# Side-chain changes in an antibody Fv modelled against a bacterial transcriptional regulator

The starting design was an antibody Fv, a pair of heavy and light variable domains, which could not be placed with confidence on its target, a transcriptional regulator from Pseudomonadota (or possibly one domain of it). All structures and binding outcomes described here were computed, and none came from an experiment.

Target sequence: MMEVKAVIRPSKLPALRTALMETPGFPGMTVAKVEGCSAPSKTSKANIKDELTDYSAKVRVEIICNDEVAEVLMDRIVTVCQTGQVGDGVVWCTPVPKAFFIAKSTA

Starting design: VH: QVQLVQSGAEVKKPGASVKVSCKASGYFVNVFYRHWVRQAPGQGLEWMGWIFPLTGRTNYAQKVQGRVTMTADTSTSTAYMDLRSLRSDDTAVYYCARLQPYGHPNVWGQGTTVTVSS VL: DIVMTQTPLSLSVTPGQPASISCKSSQSVLDYYGVTLLYWYLQKPGQPPQLLIYEVSKRASGVPDRFSGSGSGTDFTLKISRVEAEDVGIYYCMQLLNRRATFGQGTKVEIK

Structure prediction before any mutation:
């Protein structure tokens, strides 16, 4: 099992949900409202000013899935959520040795 | 996009071993299965197995089980296929490939020619 | 493992004429999610295989619409509506059920 995580712009969540629901093997996702800030661009004069003092609203997405769908889900997240601007977010995954979907434990 | 670049051609004697490398570049390269497929001269494609680089899990074709070891180094995005106890019928082009069950598996390495001769 | 059988093994075609290649699997290649994991590749001389068709009938990016795939159950077909000189090579069907790939024997397509 794999855990796919992402932090994305809140405005991208409706389109992402639609794209993931169309993906074979998508088991569902957990969404949390979070805040984030991006490091200054190297082309900016960040050394002249303090770091960013404000956080912006973001959404964190978490998906527990089978190994074979993790790459597809990550590609889908990048494709849907990318604008090319700072603040687009990040996607990553980690191995999960054991996971159980609570509804399937009835056997 | 994803690209797969393989090590250069090899000439070996029977009984030796060969280790072919496959370096991936692009997104998420450690979370797709790296398949190995070979092709003897004038013959069809023969699947050898896969490795999942993130976990190191492997699955081998029965014909090469016991003679093949597949490994991966996630820090360099490189997968390796080590074939031991070489025979003349192991002479082939060895490909690494991304074979994806969902979407299109359109990424193959350029191939590595391995020649086993006396 | 699943055996993939292609017919014919060789095909000689007049330019502009249609071609048809059959692929038969020894068992179903339908996965748990209802996706039929059947693929067609073209291998031109001296090149790695190139994906033409995935999931029975879906064309890969950049593949001309003269290539089409069809089939169900264990019987699958690749059709080329009008063969062109650039279509010469060896065509393979492949299945990927349970991540264990197997290939058909290949069909060599030549121009008369």
């Amino acid at each position: 099992m794999m855990e796919v995580k992402a932090v994305i712009r809140p405005s991208k969540l409706p389109a992402l949900r639609t794209a993931l629901m169309e993906t074979p093997g998508f088991p569902g996702m957990t969404v949390a409202k979070v805040e984030g800030c991006s490091a200054p661009s190297k082309t900016s004069k960040a050394n002249i000013k303090d770091e960013l003092t404000d956080y912006s609203a973001k959404v964190r997405v978490e998906i527990i899935c089978n190994d074979e769908v993790a790459e597809v889900l990550m590609d889908r997240i990048v494709t849907v959520c990318q604008t090319g601007q700072v603040g687009d977010g990040v996607v990553w995954c980690t191995p999960v040795p054991k996971a159980f979907f609570i509804a399937k434990s009835t056997a | 996009q994803v690209q797969l670049v393989q090590s250069g051609a090899e000439v070996k004697k029977p009984g030796a071993s060969v280790k072919v490398s496959c370096k991936a570049s692009g997104y998420f390269v450690n979370v797709f299965y790296r398949h190995w497929v070979r092709q003897a001269p004038g013959q069809g494609l023969e699947w050898m197995g896969w490795i999942f680089p993130l976990t190191g899990r492997t699955n081998y074709a029965q014909k090469v089980q016991g003679r093949v070891t597949m490994t991966a180094d996630t820090s360099t995005s490189t997968a390796y296929m080590d074939l031991r106890s070489l025979r003349s019928d192991d002479t082939a082009v060895y490909y690494c490939a991304r074979l994806q069950p969902y979407g299109h598996p359109n990424v193959w390495g350029q191939g590595t020619t391995v020649t086993v001769s006396s | 493992d699943i055996v993939m059988t292609q017919t014919p093994l060789s095909l000689s075609v007049t330019p502009g004429q249609p071609a048809s290649i059959s692929c038969k699997s020894s068992q179903s290649v339908l996965d748990y999610y209802g996706v039929t994991l059947l693929y067609w590749y073209l291998q031109k001389p001296g090149q790695p295989p190139q994906l033409l068709i995935y999931e029975v009938s879906k064309r890969a990016s950049g593949v001309p619409d003269r290539f089409s795939g069809s089939g169900s159950g264990t019987d699958f077909t690749l059709k080329i509506s009008r063969v062109e000189a650039e279509d010469v090579g060896i065509y393979y069907c492949m299945q990927l059920l349970n991540r264990r790939a197997t290939f058909g024997q290949g069909t060599k397509v030549e121009i008369k």

Residues were numbered sequentially along each chain, without an antibody numbering scheme. Each variant was made from the working design, meaning the best design up to that point.

1. The heavy Phe32Lys variant was built from the starting design and was predicted to bind neither more strongly nor more weakly. The change exchanged an aromatic ring in CDR-H1 for a flexible, positively charged side chain. The placement of the Fv remained uncertain, so no contact could be assigned to either residue, and phenylalanine was retained.

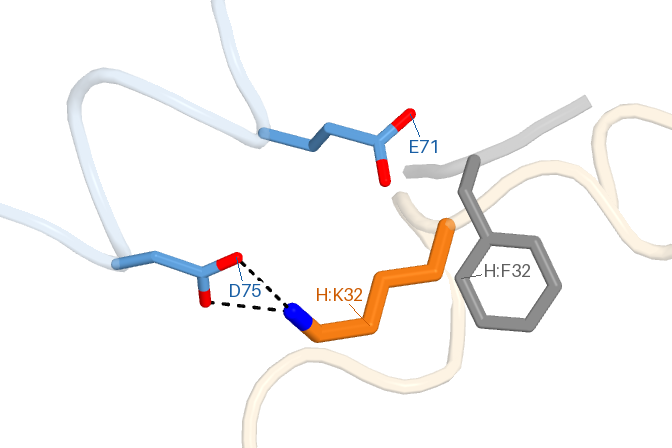
Heavy Phe32Lys near target Glu71 and Asp75, with the old side chain in gray, the new one in orange and target residues in blue. Here and below, any dashes link polar atoms that lie close in one sampled model; a bond that most other predictions lack is treated as absent in the text.

2. Heavy Phe28Ile and heavy Gln100Arg together left predicted binding about as it was. The variant did adopt a well-defined pose, with heavy Ile28 of CDR-H1 against target Asp75, while heavy Arg100 of CDR-H3 lay along target Glu71, Val72 and Asp75 and formed a salt bridge to that aspartate. These plausible contacts brought no clear advantage, and neither change was kept.

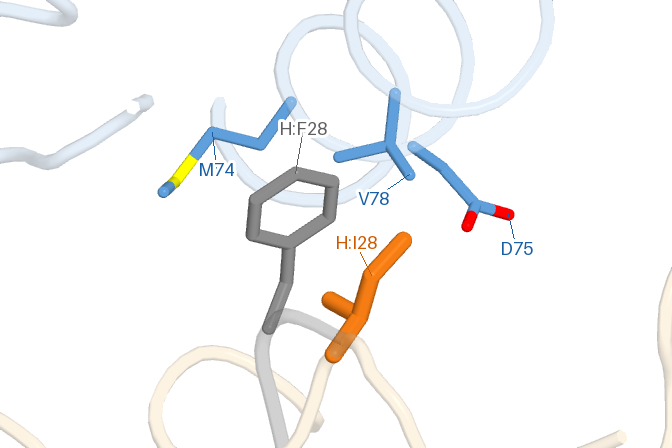
Heavy Phe28Ile near target Met74, Asp75 and Val78, with the old binder superimposed on the new pose.

3. For heavy Phe52Val with heavy Leu54Arg, predicted binding was lower. The pair shrank one hydrophobic side chain in CDR-H2 and put a charge in place of another. Loss of nonpolar surface may have been responsible, but there was no reliable pose to support that reading, and the effects could not be separated.

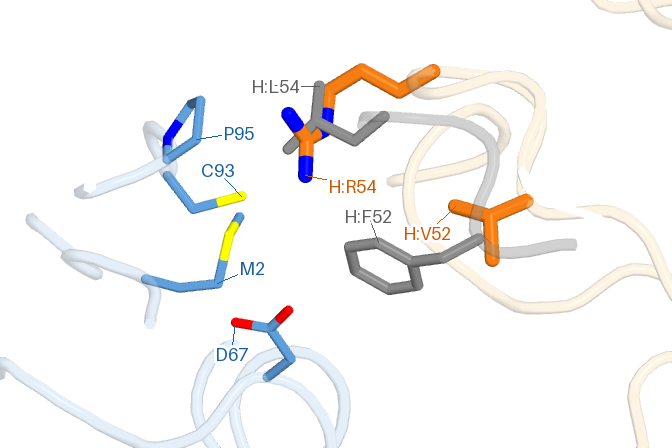
Heavy Phe52Val and Leu54Arg with target Met2, Asp67, Cys93 and Pro95.

4. Once heavy Gln100Val was introduced, the Fv became a weaker binder in the prediction. Valine is shorter than glutamine, branches close to the backbone and has no hydrogen-bonding amide. Any of these differences could have mattered in CDR-H3, but the uncertain placement left the cause open.

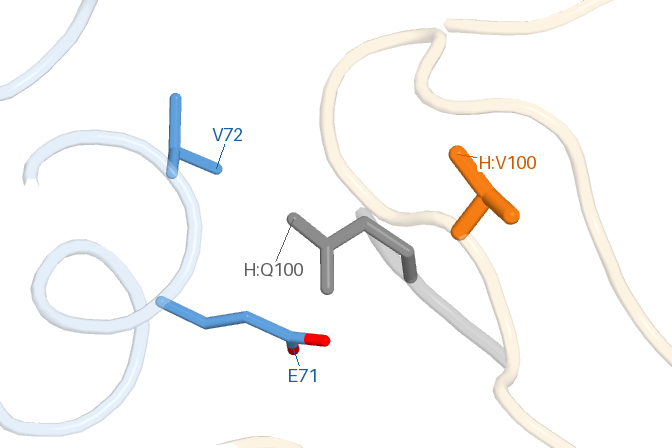
Heavy Gln100Val beside target Glu71 and Val72.

5. The variant combining heavy Phe28Asn, light Tyr33His and light Arg99Tyr was predicted to be weaker than the starting design. It lost a hydrophobic ring in CDR-H1, carried a smaller ring in CDR-L1 and gave up a positive charge in CDR-L3. No dependable pose emerged, and the decline could not be traced to any single change.

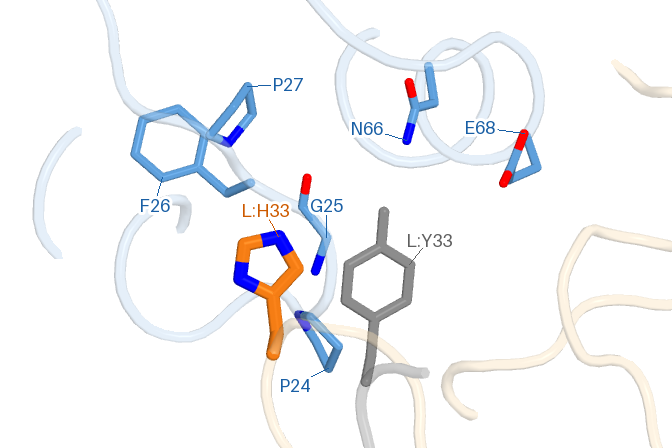
Light Tyr33His among target Pro24, Gly25, Asn66 and Glu68.

6. Heavy Val31Tyr, light Tyr33His and light Val35Ile jointly reduced computed binding. They added bulk to CDR-H1 and reshaped CDR-L1, again without settling the position of the Fv. Light Tyr33His was shared with the preceding variant, but it had companions on both occasions and so could not be held responsible.

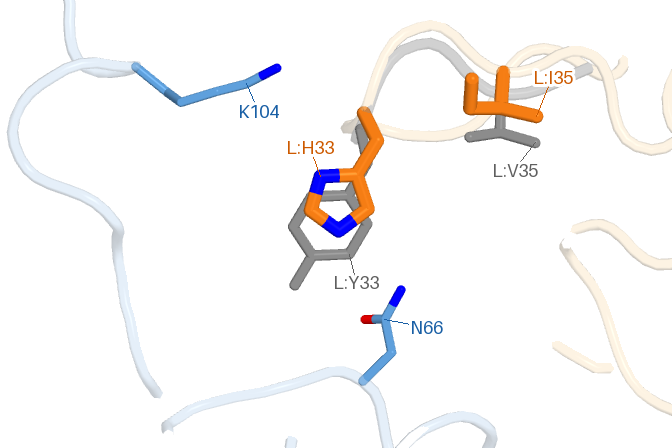
Light Tyr33His and Val35Ile near target Asn66 and Lys104, with the old binder superimposed on the new pose.

7. For heavy Leu54Ile, predicted binding was higher. The previously uncertain complex took on a defined pose, in which heavy Ile54 of CDR-H2 rested against target Met2 and Pro95. Leucine and isoleucine are hydrophobic isomers, so the gain probably reflected shape: branching nearer the backbone may have fitted this nonpolar patch better or steadied the loop. This variant became the working design.

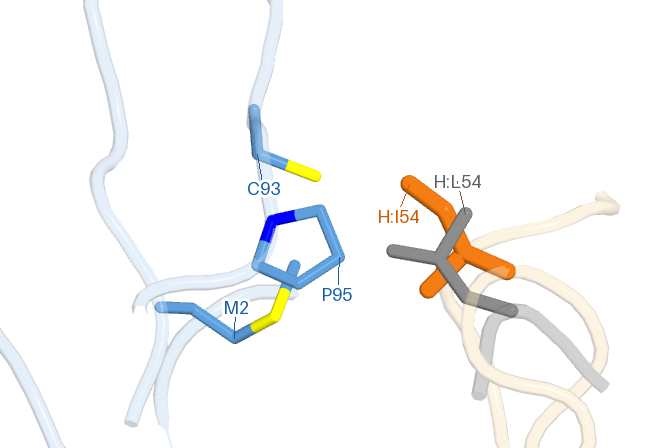
Heavy Leu54Ile with target Met2, Cys93 and Pro95.

8. With heavy Gln100Lys introduced, the modelled binder became neither tighter nor weaker. Lysine preserved the glutamine's contact with target Val72 and added a salt bridge to target Asp75. Around target Glu68, light Tyr33 gained packing and a hydrogen bond, while light Arg99 traded its salt bridge for a hydrogen bond to that residue's backbone. The cost of removing water from the charges may have offset the new pairing, and glutamine stayed.

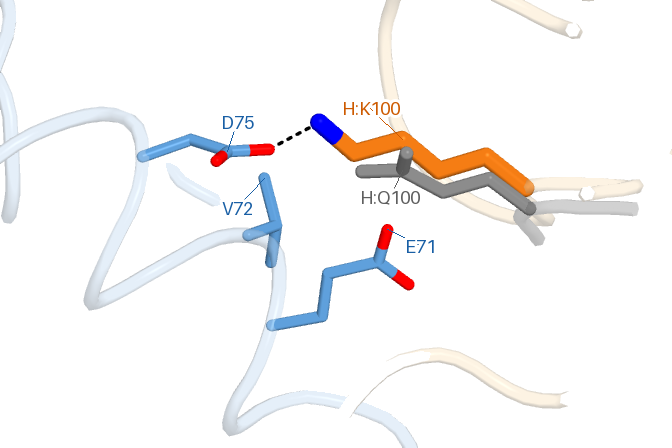
Heavy Gln100Lys beside target Glu71, Val72 and Asp75.

9. The variant carrying heavy Tyr33Asn and heavy Arg98Tyr was predicted to be a far weaker binder. In the working design, heavy Tyr33 of CDR-H1 lay against target Asp67 and Glu68, and heavy Arg98 of CDR-H3 formed a salt bridge with target Glu71. Without the ring and the charge, the Fv could no longer be placed reliably. At least one of these residues therefore appeared important for engaging the acidic helix.

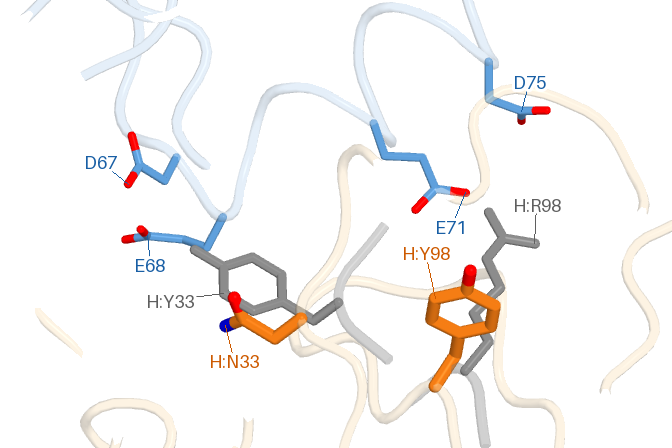
Heavy Tyr33Asn and Arg98Tyr with target Asp67, Glu68, Glu71 and Asp75.

10. Heavy Arg57Glu left predicted binding essentially unchanged. The reversal in CDR-H2 replaced a salt bridge to target Asp67 with a negative charge close to that aspartate. Heavy Val31 also gained contact with target Glu71, and heavy Phe52 lost contact with target Met2. The contacts did not readily explain why the repulsion was tolerated, and arginine was retained.

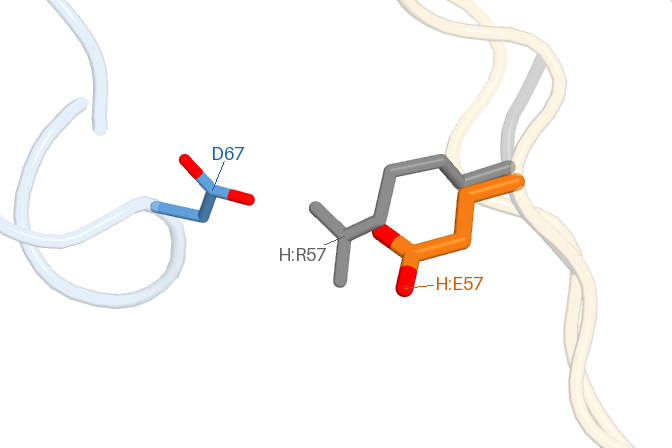
Heavy Arg57Glu next to target Asp67.

11. For heavy Gln100Arg alone, computed binding was steady. Arginine kept the contact with target Val72, extended to target Glu71 and paired with target Asp75, while heavy Val31 also reached target Glu71. As with lysine, an added salt bridge from this position gave no clear benefit, so the change was set aside.

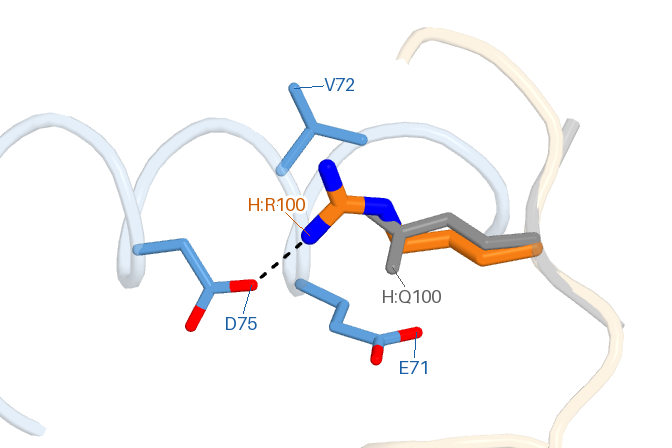
Heavy Gln100Arg beside target Glu71, Val72 and Asp75.

12. Once heavy Tyr102Ile was introduced, the Fv was expected to bind far more weakly. This CDR-H3 tyrosine had spanned target Pro24, in a loop, and target Val72, in the helix, whereas the isoleucine variant had no settled pose. A shorter, branched side chain presumably could not cover both surfaces as the flat ring had.

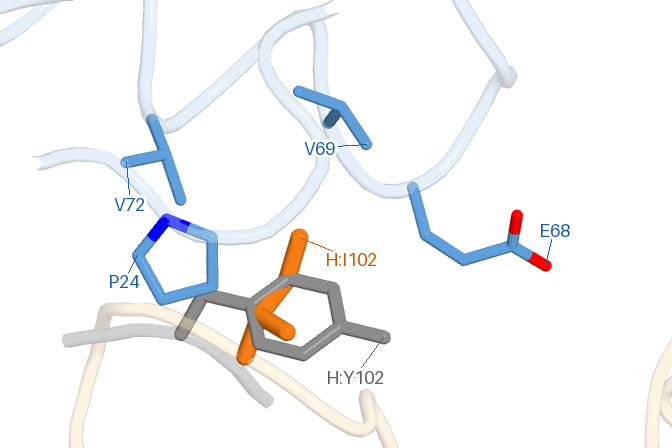
Heavy Tyr102Ile among target Pro24, Glu68, Val69 and Val72.

13. The heavy Tyr102Phe variant was predicted to be weaker than the working design. Its pose was also uncertain, although the penalty was smaller than with isoleucine. The comparison suggested that both the ring and the hydroxyl contributed. The tyrosine's contacts with target Pro24 and Val72 involved no hydrogen bond, however, and left the hydroxyl's role unexplained.

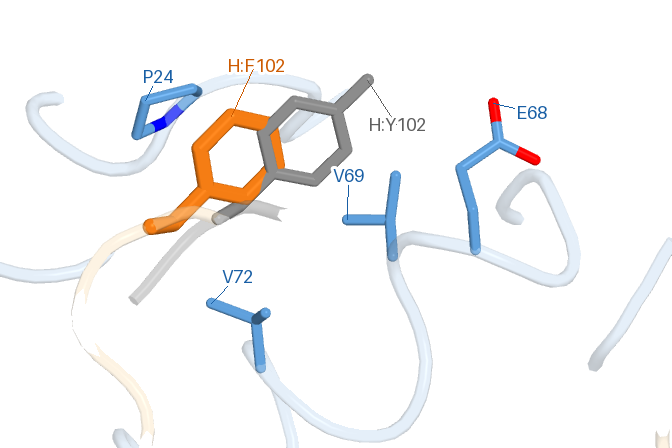
Heavy Tyr102Phe among target Pro24, Glu68, Val69 and Val72.

14. Light Tyr33Ala strengthened predicted binding. The CDR-L1 tyrosine had covered target Pro24, Gly25 and Val69 and hydrogen-bonded to target Asn66, whereas alanine touched only the proline. The pose shifted, bringing heavy Tyr27 against target Gln82 and giving heavy Tyr33 packing and a backbone hydrogen bond with target Glu71. Heavy Phe28, Val31 and Phe52 parted from target Met74, Cys93 and Asp67, respectively. Since alanine itself offered less contact, the gain may have come from this repositioning. The change was carried forward.

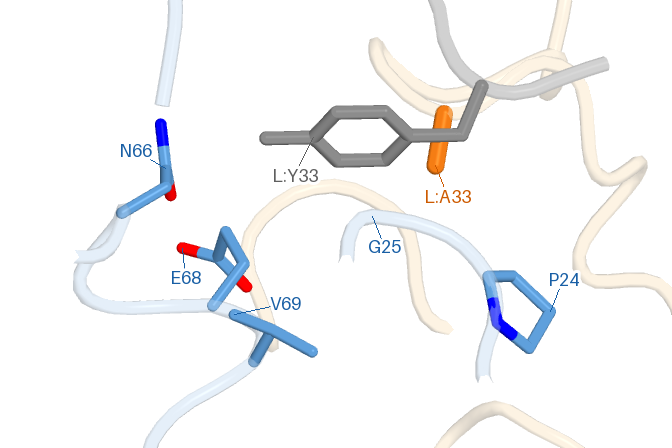
Light Tyr33Ala with target Pro24, Gly25, Asn66, Glu68 and Val69.

15. For light Asn98Arg, predicted binding held level. Both the old and the new side chain in CDR-L3 only grazed target Glu68. The added positive charge formed no salt bridge, perhaps because it lay too near the edge of the interface, and the change was not kept.

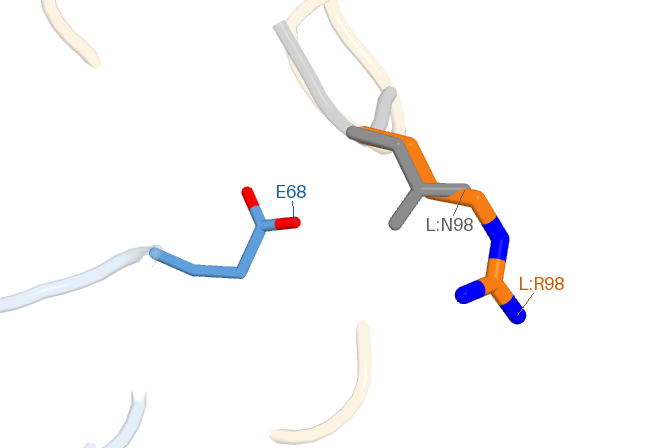
Light Asn98Arg near target Glu68.

16. With heavy Phe32Arg, light Tyr32Lys and light Ala33Tyr introduced, the modelled binder became tighter. Heavy Arg32 kept the phenylalanine's packing against target Glu71 and added salt bridges to target Glu71 and Asp75. Light Lys32 gave up the tyrosine's contacts with target Gly25 and Asn66 for a salt bridge to target Glu68. The restored light Tyr33 again covered target Pro24, Gly25 and Val69, with hydrogen bonds to target Asn66 and Glu68, and the heavy-chain contact shifts of variant 14 were reversed. Better charge complementarity with the acidic helix was a likely explanation, though no single change could be credited. All three entered the working design.

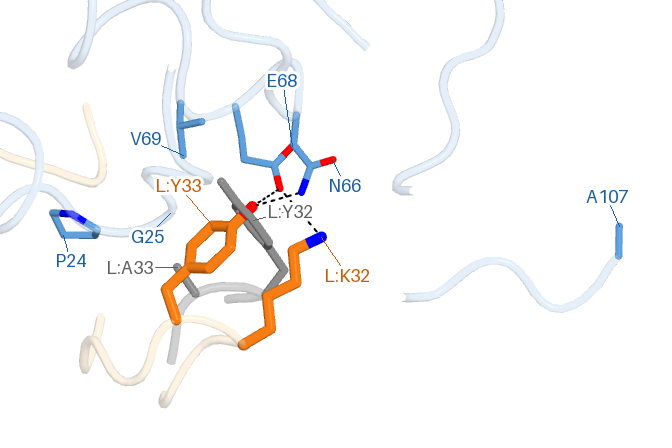
Light Ala33Tyr and Tyr32Lys with target Pro24, Gly25, Asn66, Glu68 and Val69.

17. The variant with heavy Tyr102Phe, light Tyr33Met and light Arg99Asn was predicted to be far weaker. It altered both tyrosines lying against target Pro24 and removed an arginine that had bonded to the backbone of target Glu68 and paired with target Glu71. No reliable pose remained. Heavy Tyr102Phe had been unfavorable alone and probably contributed, but the share of the light-chain changes was unresolved.

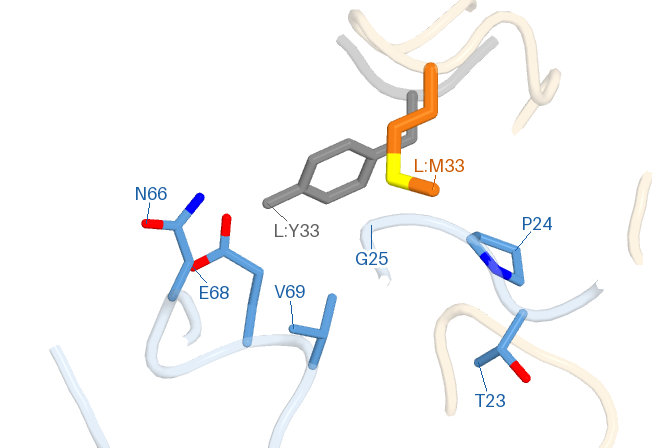
Light Tyr33Met near target Pro24, Gly25, Asn66, Glu68 and Val69, with the variant superimposed on the earlier design's pose.

18. Heavy His104Asp and light Arg99Leu together increased predicted binding. Neither histidine nor aspartate at heavy position 104, in CDR-H3, made a persistent contact with the target. Light Leu99 merely brushed target Glu68, giving up the arginine's hydrogen bond and its salt bridge to target Glu71, while heavy Tyr33 gained contact with target Asp67. These contacts did not clearly account for the improvement, which may have arisen indirectly through loop conformation. Both changes were kept.

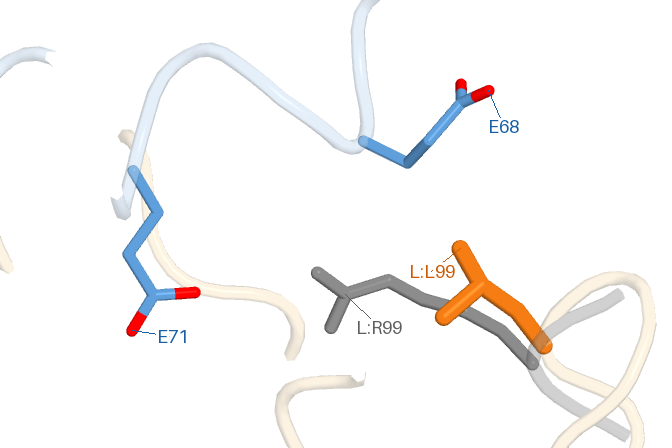
Light Arg99Leu near target Glu68 and Glu71.

Variant 18 was the best design overall, with a confidently modelled interface and predicted binding far better than that of the start. It differed from the starting design by heavy Phe32Arg, Leu54Ile and His104Asp, and by light Tyr32Lys and Arg99Leu.

Final design: VH: QVQLVQSGAEVKKPGASVKVSCKASGYFVNVRYRHWVRQAPGQGLEWMGWIFPITGRTNYAQKVQGRVTMTADTSTSTAYMDLRSLRSDDTAVYYCARLQPYGDPNVWGQGTTVTVSS VL: DIVMTQTPLSLSVTPGQPASISCKSSQSVLDKYGVTLLYWYLQKPGQPPQLLIYEVSKRASGVPDRFSGSGSGTDFTLKISRVEAEDVGIYYCMQLLNLRATFGQGTKVEIK

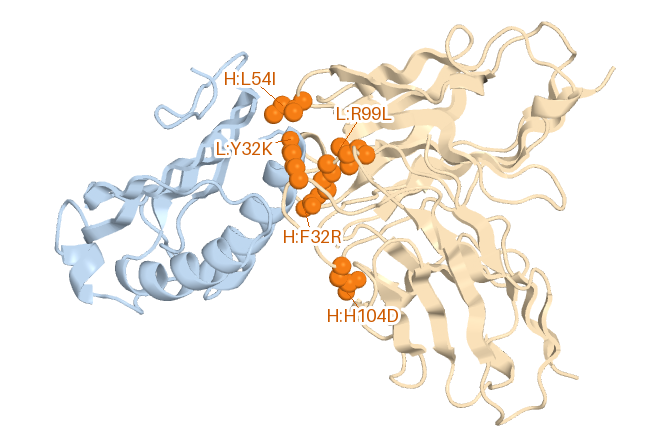
The whole final complex, with the target in pale blue, the binder in pale orange and the side chains that differ from the start as orange spheres.

Taken together, the predictions favored a binder that met the target's acidic helix with well-placed positive charges. Heavy Arg32 and Arg98 paired with target Glu71 and Asp75, light Lys32 paired with target Glu68, and the ring of heavy Tyr33 lay over target Asp67 and Glu68. Charge was not rewarded everywhere: salt bridges from heavy positions 57 and 100 made little difference, and the best design did without light Arg99.

Around these charges, the predictions favored hydrophobic and aromatic side chains. On one side, isoleucine was preferred to leucine at heavy position 54, against target Met2 and Pro95, with heavy Phe52 and Thr55 alongside. Heavy Phe28 covered target Met74, Val78 and Val91, and heavy Val31 met target Ala70, Met74 and Cys93, although neither was varied alone. On the other side, heavy Tyr102, light Tyr33 and light Val35 gathered around target Pro24. Tyrosine was the preferred residue at heavy position 102, whereas light position 33 also accommodated alanine in a shifted pose.

The predictions argued against isoleucine or phenylalanine at heavy position 102, valine at heavy position 100, the joint loss of heavy Tyr33 and Arg98, and the combination of a smaller side chain at heavy position 52 with a charge at position 54, facing the target's nonpolar patch.